# Editing a nanobody against ferrous iron transport protein A

The target, ferrous iron transport protein A from Phyllobacteriaceae: MAIVTPMEIALTATAQRHASRIGILEQVLAIRLPETCQAGDAVSLEIDGAVHEFSISRRAWRIRRADALLEITLDFPARPVR

The starting nanobody: QVQLQESGGGLVQAGGSLKLSCTASGLTGRIVGMGWFRQIARKKREFVASIDTYDGSTNYLDSVKGRFIISRDDAKNTLYLQMNSLKPEDTAVYYCAADLLLDEGGYPYVRRYWGQGTQVTVSS

The two are predicted to dock like this:
């Protein structure tokens, strides 16, 4: 049985403004990634035939009373991986 | 410590109106967006309306356009949803959301916060 880590998506200011302006903010915030994702990873969403690429800019653990939550911050535009 | 408190829900007959309010307190950053969502029993939460807090631009779920009006009182950090011409299919728990620009350790980012919800029930 796999343990599912609670996860929330946050956005850089530029990512939030972009996703909101083009109407994909709610879909971006619904992303769930493997706990093993790393800062620098590219994250691609396909919505209505268009690809939207973000990069992970930060992983942060928030300690709560009952558990620990992994917060993943996405940035836009995605930076190329070499 | 950030809190969003919804109010104004209740029972109303079809064709009626309600006005929801959401007051933000304990803010640790600047609000950059606010919106309303709803959850019908056994369904995923769906977007209803949003307002950009800088330029005031709004977006609406197609099925509520022309019936619902989102607005905001900047001085009170209060978001409103005027719901007119209500239908039984509008019955749901309505949630307020606020997107806050935060700065932790010199790293600015936007985090979404949610209220606890207010029930709206529209009888036929």
């Amino acid at each position: 049985m796999a343990i599912v880590t609670p996860m929330e998506i946050a956005l850089t200011a530029t990512a939030q403004r972009h996703a909101s302006r083009i109407g994909i903010l709610e879909q971006v915030l619904a992303i769930r990634l493997p706990e093993t994702c790393q800062a620098g990873d590219a994250v691609s969403l396909e919505i209505d035939g268009a690809v939207h690429e973000f990069s992970i800019s930060r992983r942060a653990w928030r300690i709560r009373r009952a558990d620990a939550l992994l917060e993943i911050t996405l940035d836009f535009p995605a930076r190329p991986v070499r | 410590q950030v809190q969003l408190q919804e109010s104004g829900g209740g029972l109303v007959q079809a064709g009626g109106s309600l006005k929801l309010s959401c007051t933000a307190s304990g803010l640790t950053g600047r609000i950059v967006g606010m919106g309303w969502f709803r959850q019908i029993a056994r369904k995923k939460r769906e977007f209803v309306a949003s307002i950009d807090t800088y330029d005031g631009s709004t977006n609406y779920l197609d099925s509520v356009k022309g019936r619902f009006i989102i607005s905001r009182d900047d001085a009170k950090n209060t978001l409103y949803l005027q719901m007119n011409s209500l239908k039984p299919e509008d019955t749901a728990v309505y949630y307020c959301a606020a997107d806050l620009l935060l700065d932790e350790g010199g790293y600015p980012y936007v985090r979404r916060y949610w209220g606890q919800g207010t029930q709206v029930t529209v009888s036929s």

The site spans the target's helical residues A13, Q16, R17, S20, L25, E26 and L29, strand residues A10, L11, S57, R58, R62, E71 and T73, and loop residue T12. Numbering is sequential along each chain, without an antibody scheme, and every edit is to the binder. All structures and binding outcomes here are computed, not measured.

## 1. R111->K

In CDR3, R111 forms a salt bridge with target E71 and rests against the like-charged R62. Can lysine stand in?

The variant is predicted to bind worse. K111 only brushes target E8 and E71, so arginine's longer reach and broad tip probably matter.

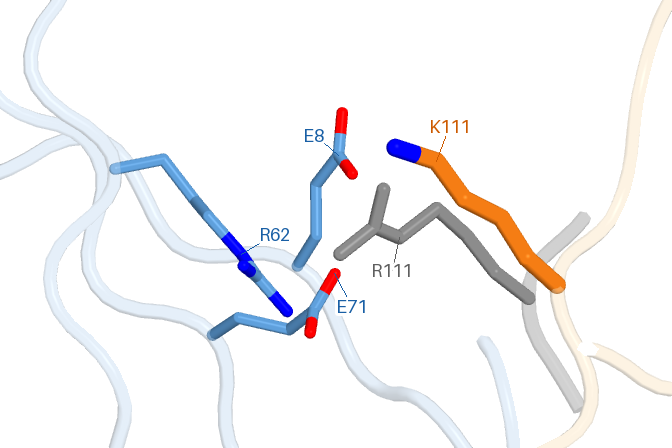
R111->K near target E8, R62 and E71, with the old side chain gray, the new one orange and target residues blue. Dashes in these pictures mark polar contacts in a single prediction; the text follows the consensus of the predictions, so the two can differ.

## 2. M34->E and D99->N

M34 in CDR1 has no steady target contact, while D99 in CDR3 grazes target Q16 and L25. What happens when both change?

The modelled interaction stays about the same, and neither edit is kept. N99 hydrogen-bonds to Q16, and binder V32 and V110 gain packing on target Q16 and L11 respectively. E34 stays out of contact.

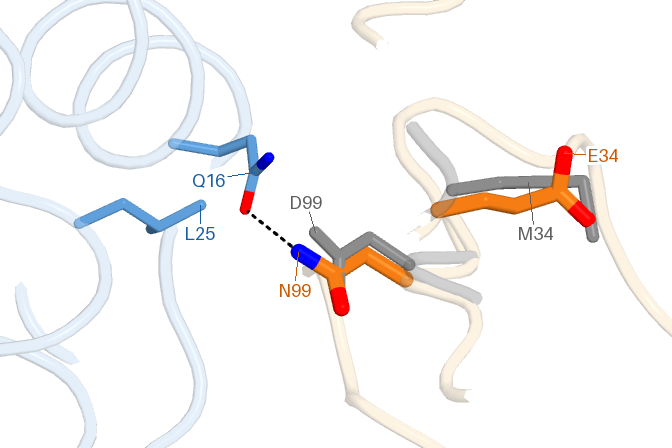
D99->N and M34->E, with target Q16 and L25.

## 3. Y107->F

Y107 in CDR3 hydrogen-bonds to target S57 and packs against R58 and T73. Does its hydroxyl matter?

Predicted binding is essentially unchanged, so tyrosine stays. F107 packs against all three residues, suggesting that the hydroxyl is dispensable. Around target R62, binder Y109 gains a hydrogen bond and R111 loses its packing.

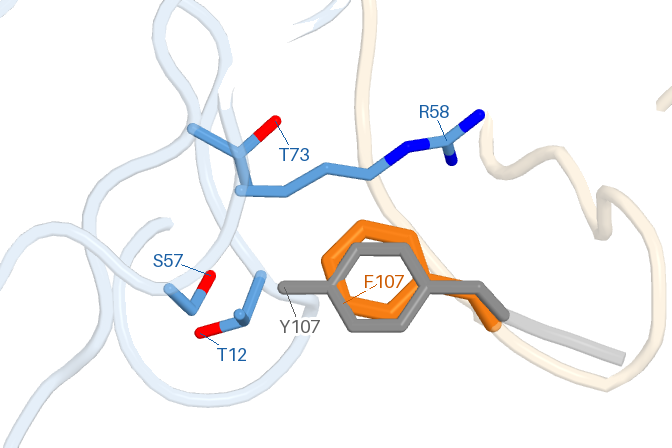
Y107->F beside target S57, R58 and T73.

## 4. D99->Y

How does an aromatic ring fare where D99 lightly touches target Q16 and L25?

The modelled interaction gets far weaker, with no reliable placement of the binder. The space beside these helical residues may be too tight for tyrosine.

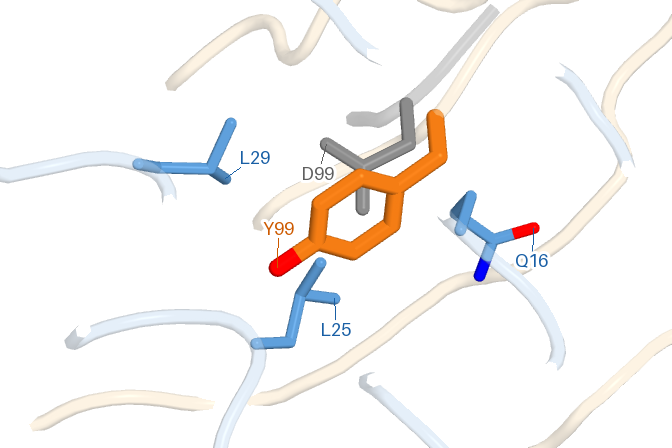
D99->Y with target Q16, L25 and L29.

## 5. V110->E

V110 in CDR3 makes a backbone-to-backbone hydrogen bond with target L11 and leans on Q16. Does glutamate suit this spot?

This variant is predicted to bind far worse, and its position on the target is uncertain. Burying a charge where the two backbones meet is a plausible cost.

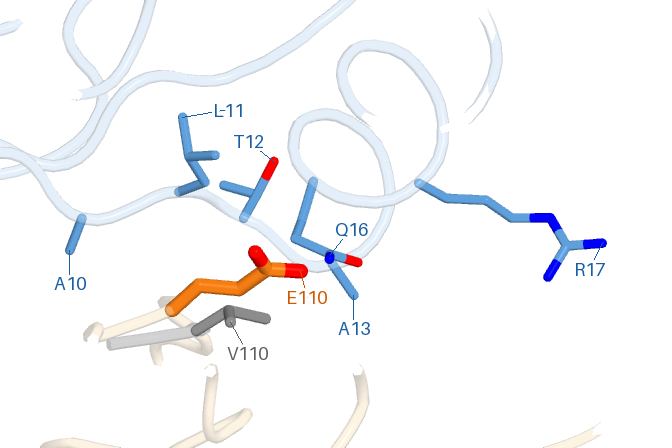
V110->E overlaid on the earlier design's pose, near target L11, A13 and Q16.

## 6. L101->Y

L101 in CDR3 makes only glancing contact with target A13. What does a larger side chain do?

The modelled interaction weakens. Y101 does pack against A13, so added contact alone does not ensure a gain.

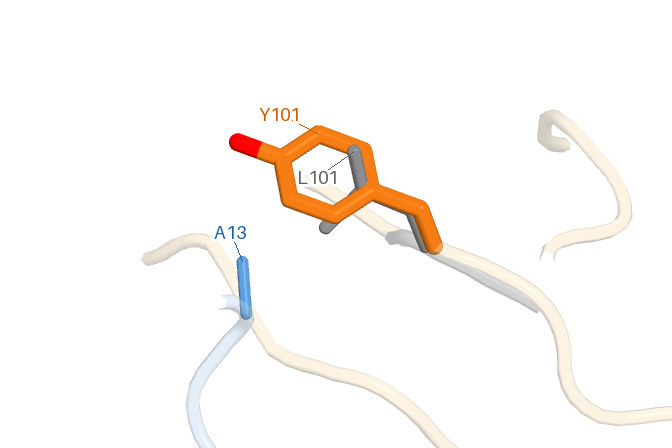
L101->Y beside target A13.

## 7. L101->V

What about a smaller side chain in leucine's place, at the edge of target A13?

Valine is also predicted to bind worse. It still grazes A13, while binder D99 gains a hydrogen bond to target Q16 and Y107 shifts its packing from target T73 to S57. The contacts do not explain why leucine beats both replacements.

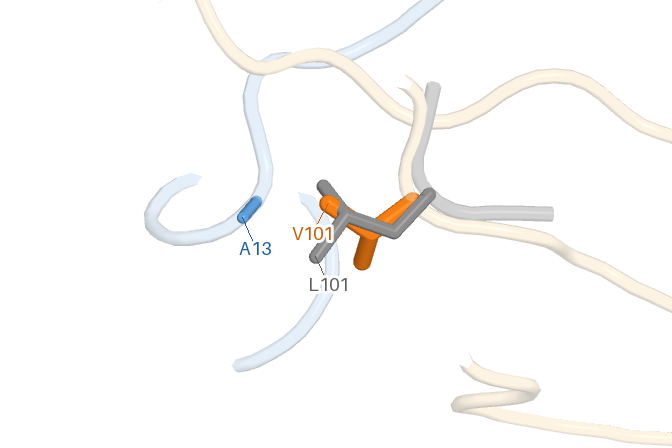
L101->V beside target A13.

## 8. G33->Y

G33 in CDR1 has no side chain and no steady target contact. What follows from placing a ring here?

The variant is predicted to bind better and becomes the running best. Y33 packs against target S20 and L25, probably covering helical surface that glycine leaves bare. Binder Y54 and D99 gain hydrogen bonds to target R17 and Q16 respectively, although framework F47 loses its packing on target E26.

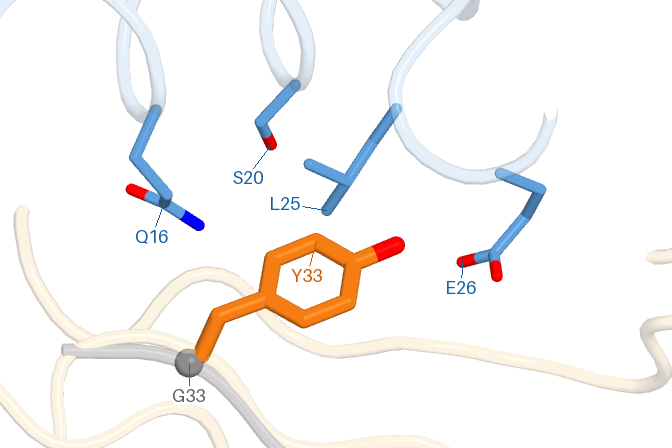
G33->Y with target Q16, S20, L25 and E26.

## 9. Y109->E

Y109 in CDR3 lightly touches target A10, L11, R58, E71 and T73. How does an acid fare among them?

Predicted binding is far worse, and no dependable bound arrangement emerges. Losing the ring while bringing a negative charge near E71 may account for it.

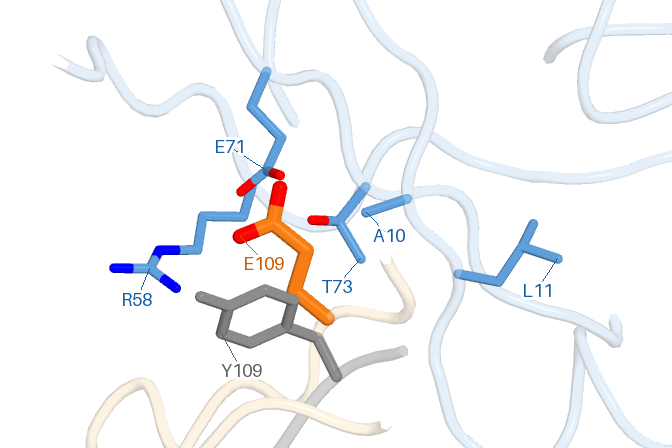
Y109->E overlaid on the earlier design's pose, near target A10, L11, R58, E71 and T73.

## 10. Y107->R and R111->Q

Y107 hydrogen-bonds to target S57 and packs on R58, while R111 bridges to target E71 beside R62. Can the positive charge move from one position to the other?

The modelled interaction becomes much weaker, leaving the pose unresolved. R107 could repel R58, and Q111 cannot form a salt bridge, but their effects cannot be separated.

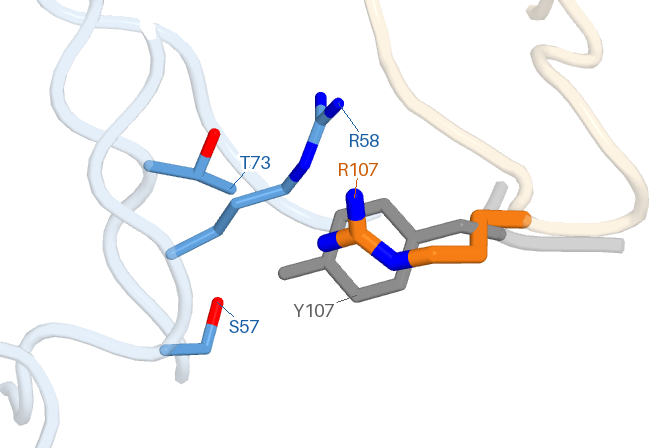
Y107->R with target S57, R58 and T73.

## 11. T53->V and Y54->D

In CDR2, T53 makes no steady target contact, while Y54 packs against and hydrogen-bonds to target R17. What do valine and aspartate bring?

The pair is predicted to bind worse. V53 remains out of contact and D54 hardly reaches R17, although binder D52 and D55 gain salt bridges to it. Losing the ring may outweigh those, but the edit at 53 could also contribute.

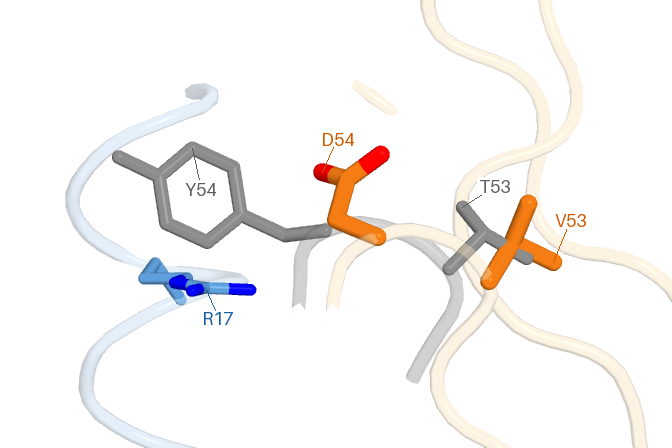
Y54->D and T53->V, with target R17.

## 12. M34->E and S57->K

Neither M34 nor the binder's own S57, in CDR2, touches the target steadily. Does charging them make a difference?

The modelled interaction gets stronger, and both edits join the running best. Neither new residue makes steady contact, and binder Y54 and D99 lose their hydrogen bonds to target R17 and Q16. The contacts leave this gain unexplained.

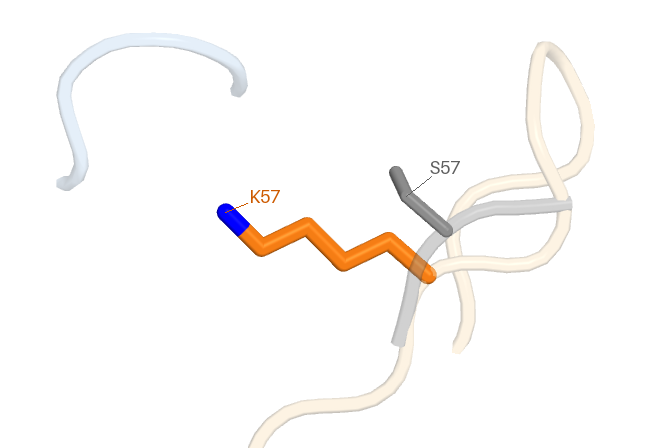
The binder's S57->K edit, with no target residue close enough to be drawn.

## 13. Y109->K

Y109 skims target A10, L11, T12, R58, E71 and T73. Does a positive charge suit this patch?

Lysine is predicted to bind worse. K109 packs on A10 and forms a salt bridge with E71, but sits near the like-charged R58. Since glutamate also loses, this patch of mixed charge seems to prefer a neutral ring.

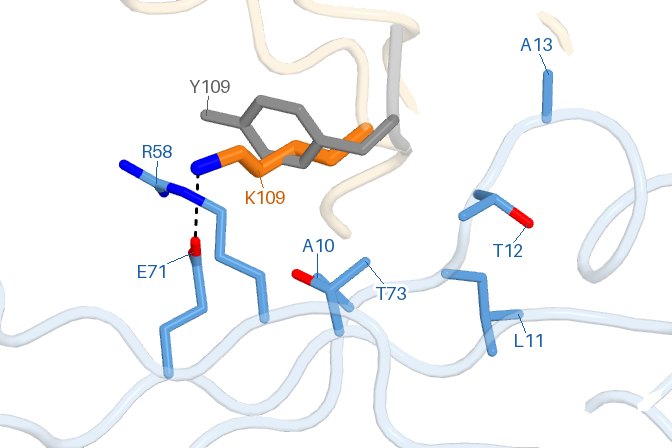
Y109->K near target A10, R58, E71 and T73.

## 14. Y107->F and P108->E

In the running best, Y107 now lacks steady target contact, and its CDR3 neighbor P108 grazes target T12 and A13. How do the two edits fare together?

This variant is predicted to bind better, and both are carried forward. F107 packs against target R58 and T73, binder Y109 settles on target A10, and E108 still only grazes T12 and A13. Replacing proline may let the loop seat differently, but neither edit is isolated on this background.

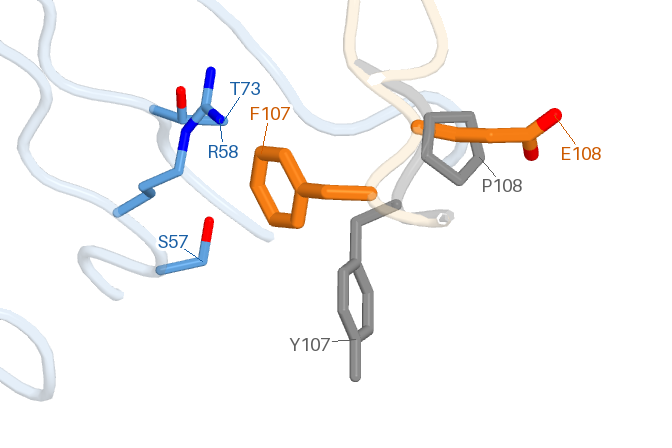
Y107->F and P108->E, with target S57, R58 and T73.

## 15. F107->L and Y109->H

F107 rests on target R58 and T73, and Y109 on target A10. Can smaller side chains serve?

The modelled interaction gets weaker. L107 only brushes R58, H109 keeps just light contacts, and binder E104 comes near the like-charged target E71. Reduced packing at either position could be responsible.

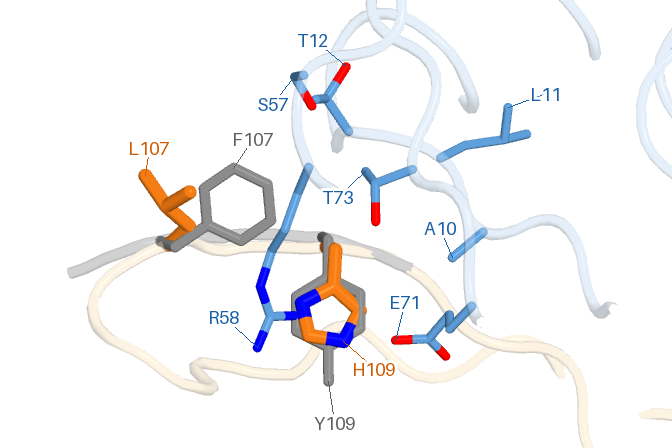
Y109->H and F107->L near target A10, R58, E71 and T73.

## 16. D99->N

D99 again only grazes target Q16 and L25. What does asparagine do as a single edit?

The variant is predicted to bind better and becomes the running best. N99 hydrogen-bonds to Q16 and binder V32 packs there too, though Y109 loses its packing on target A10. A neutral amide of aspartate's size probably suits this tight spot. Its earlier pairing with M34->E brought no gain, so the benefit appears to depend on context.

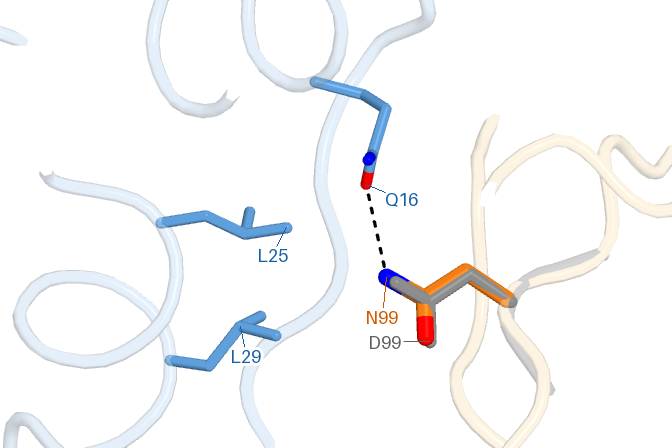
D99->N with target Q16, L25 and L29.

## What this target wants

The best design carries G33->Y, M34->E, S57->K, D99->N, Y107->F and P108->E. It is predicted to bind far better than the start, with a confidently modelled interface.

Its sequence: QVQLQESGGGLVQAGGSLKLSCTASGLTGRIVYEGWFRQIARKKREFVASIDTYDGKTNYLDSVKGRFIISRDDAKNTLYLQMNSLKPEDTAVYYCAANLLLDEGGFEYVRRYWGQGTQVTVSS

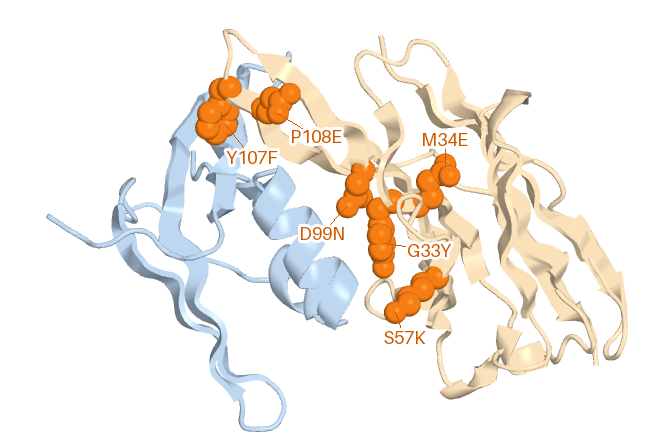
The final complex, with the target pale blue, the binder pale orange and side chains that differ from the start as orange spheres.

Along the target's helices, the predictions favor binder Y33 over S20 and L25, a small amide at 99 beside Q16, and a ring at 54 against R17, which binder D52 also engages. Along the strands, they favor aromatic rings at binder 107 and 109, a compact nonpolar side chain at 110 where the backbone pairs with target L11, and arginine at 111 to reach target E71.

Binder E104 and R112 keep salt bridges to target R58 and E26 respectively, and framework F37 and F47 pack on E26, though no edit tests these positions. Binder E34, K57 and E108 arrive in paired edits, so their individual worth is unknown.

The predictions argue against bulk at binder 99, either charge at 109, an acid at 110, and swapping L101 for tyrosine or valine. On this target, a new salt bridge does not necessarily repay the loss of an aromatic ring.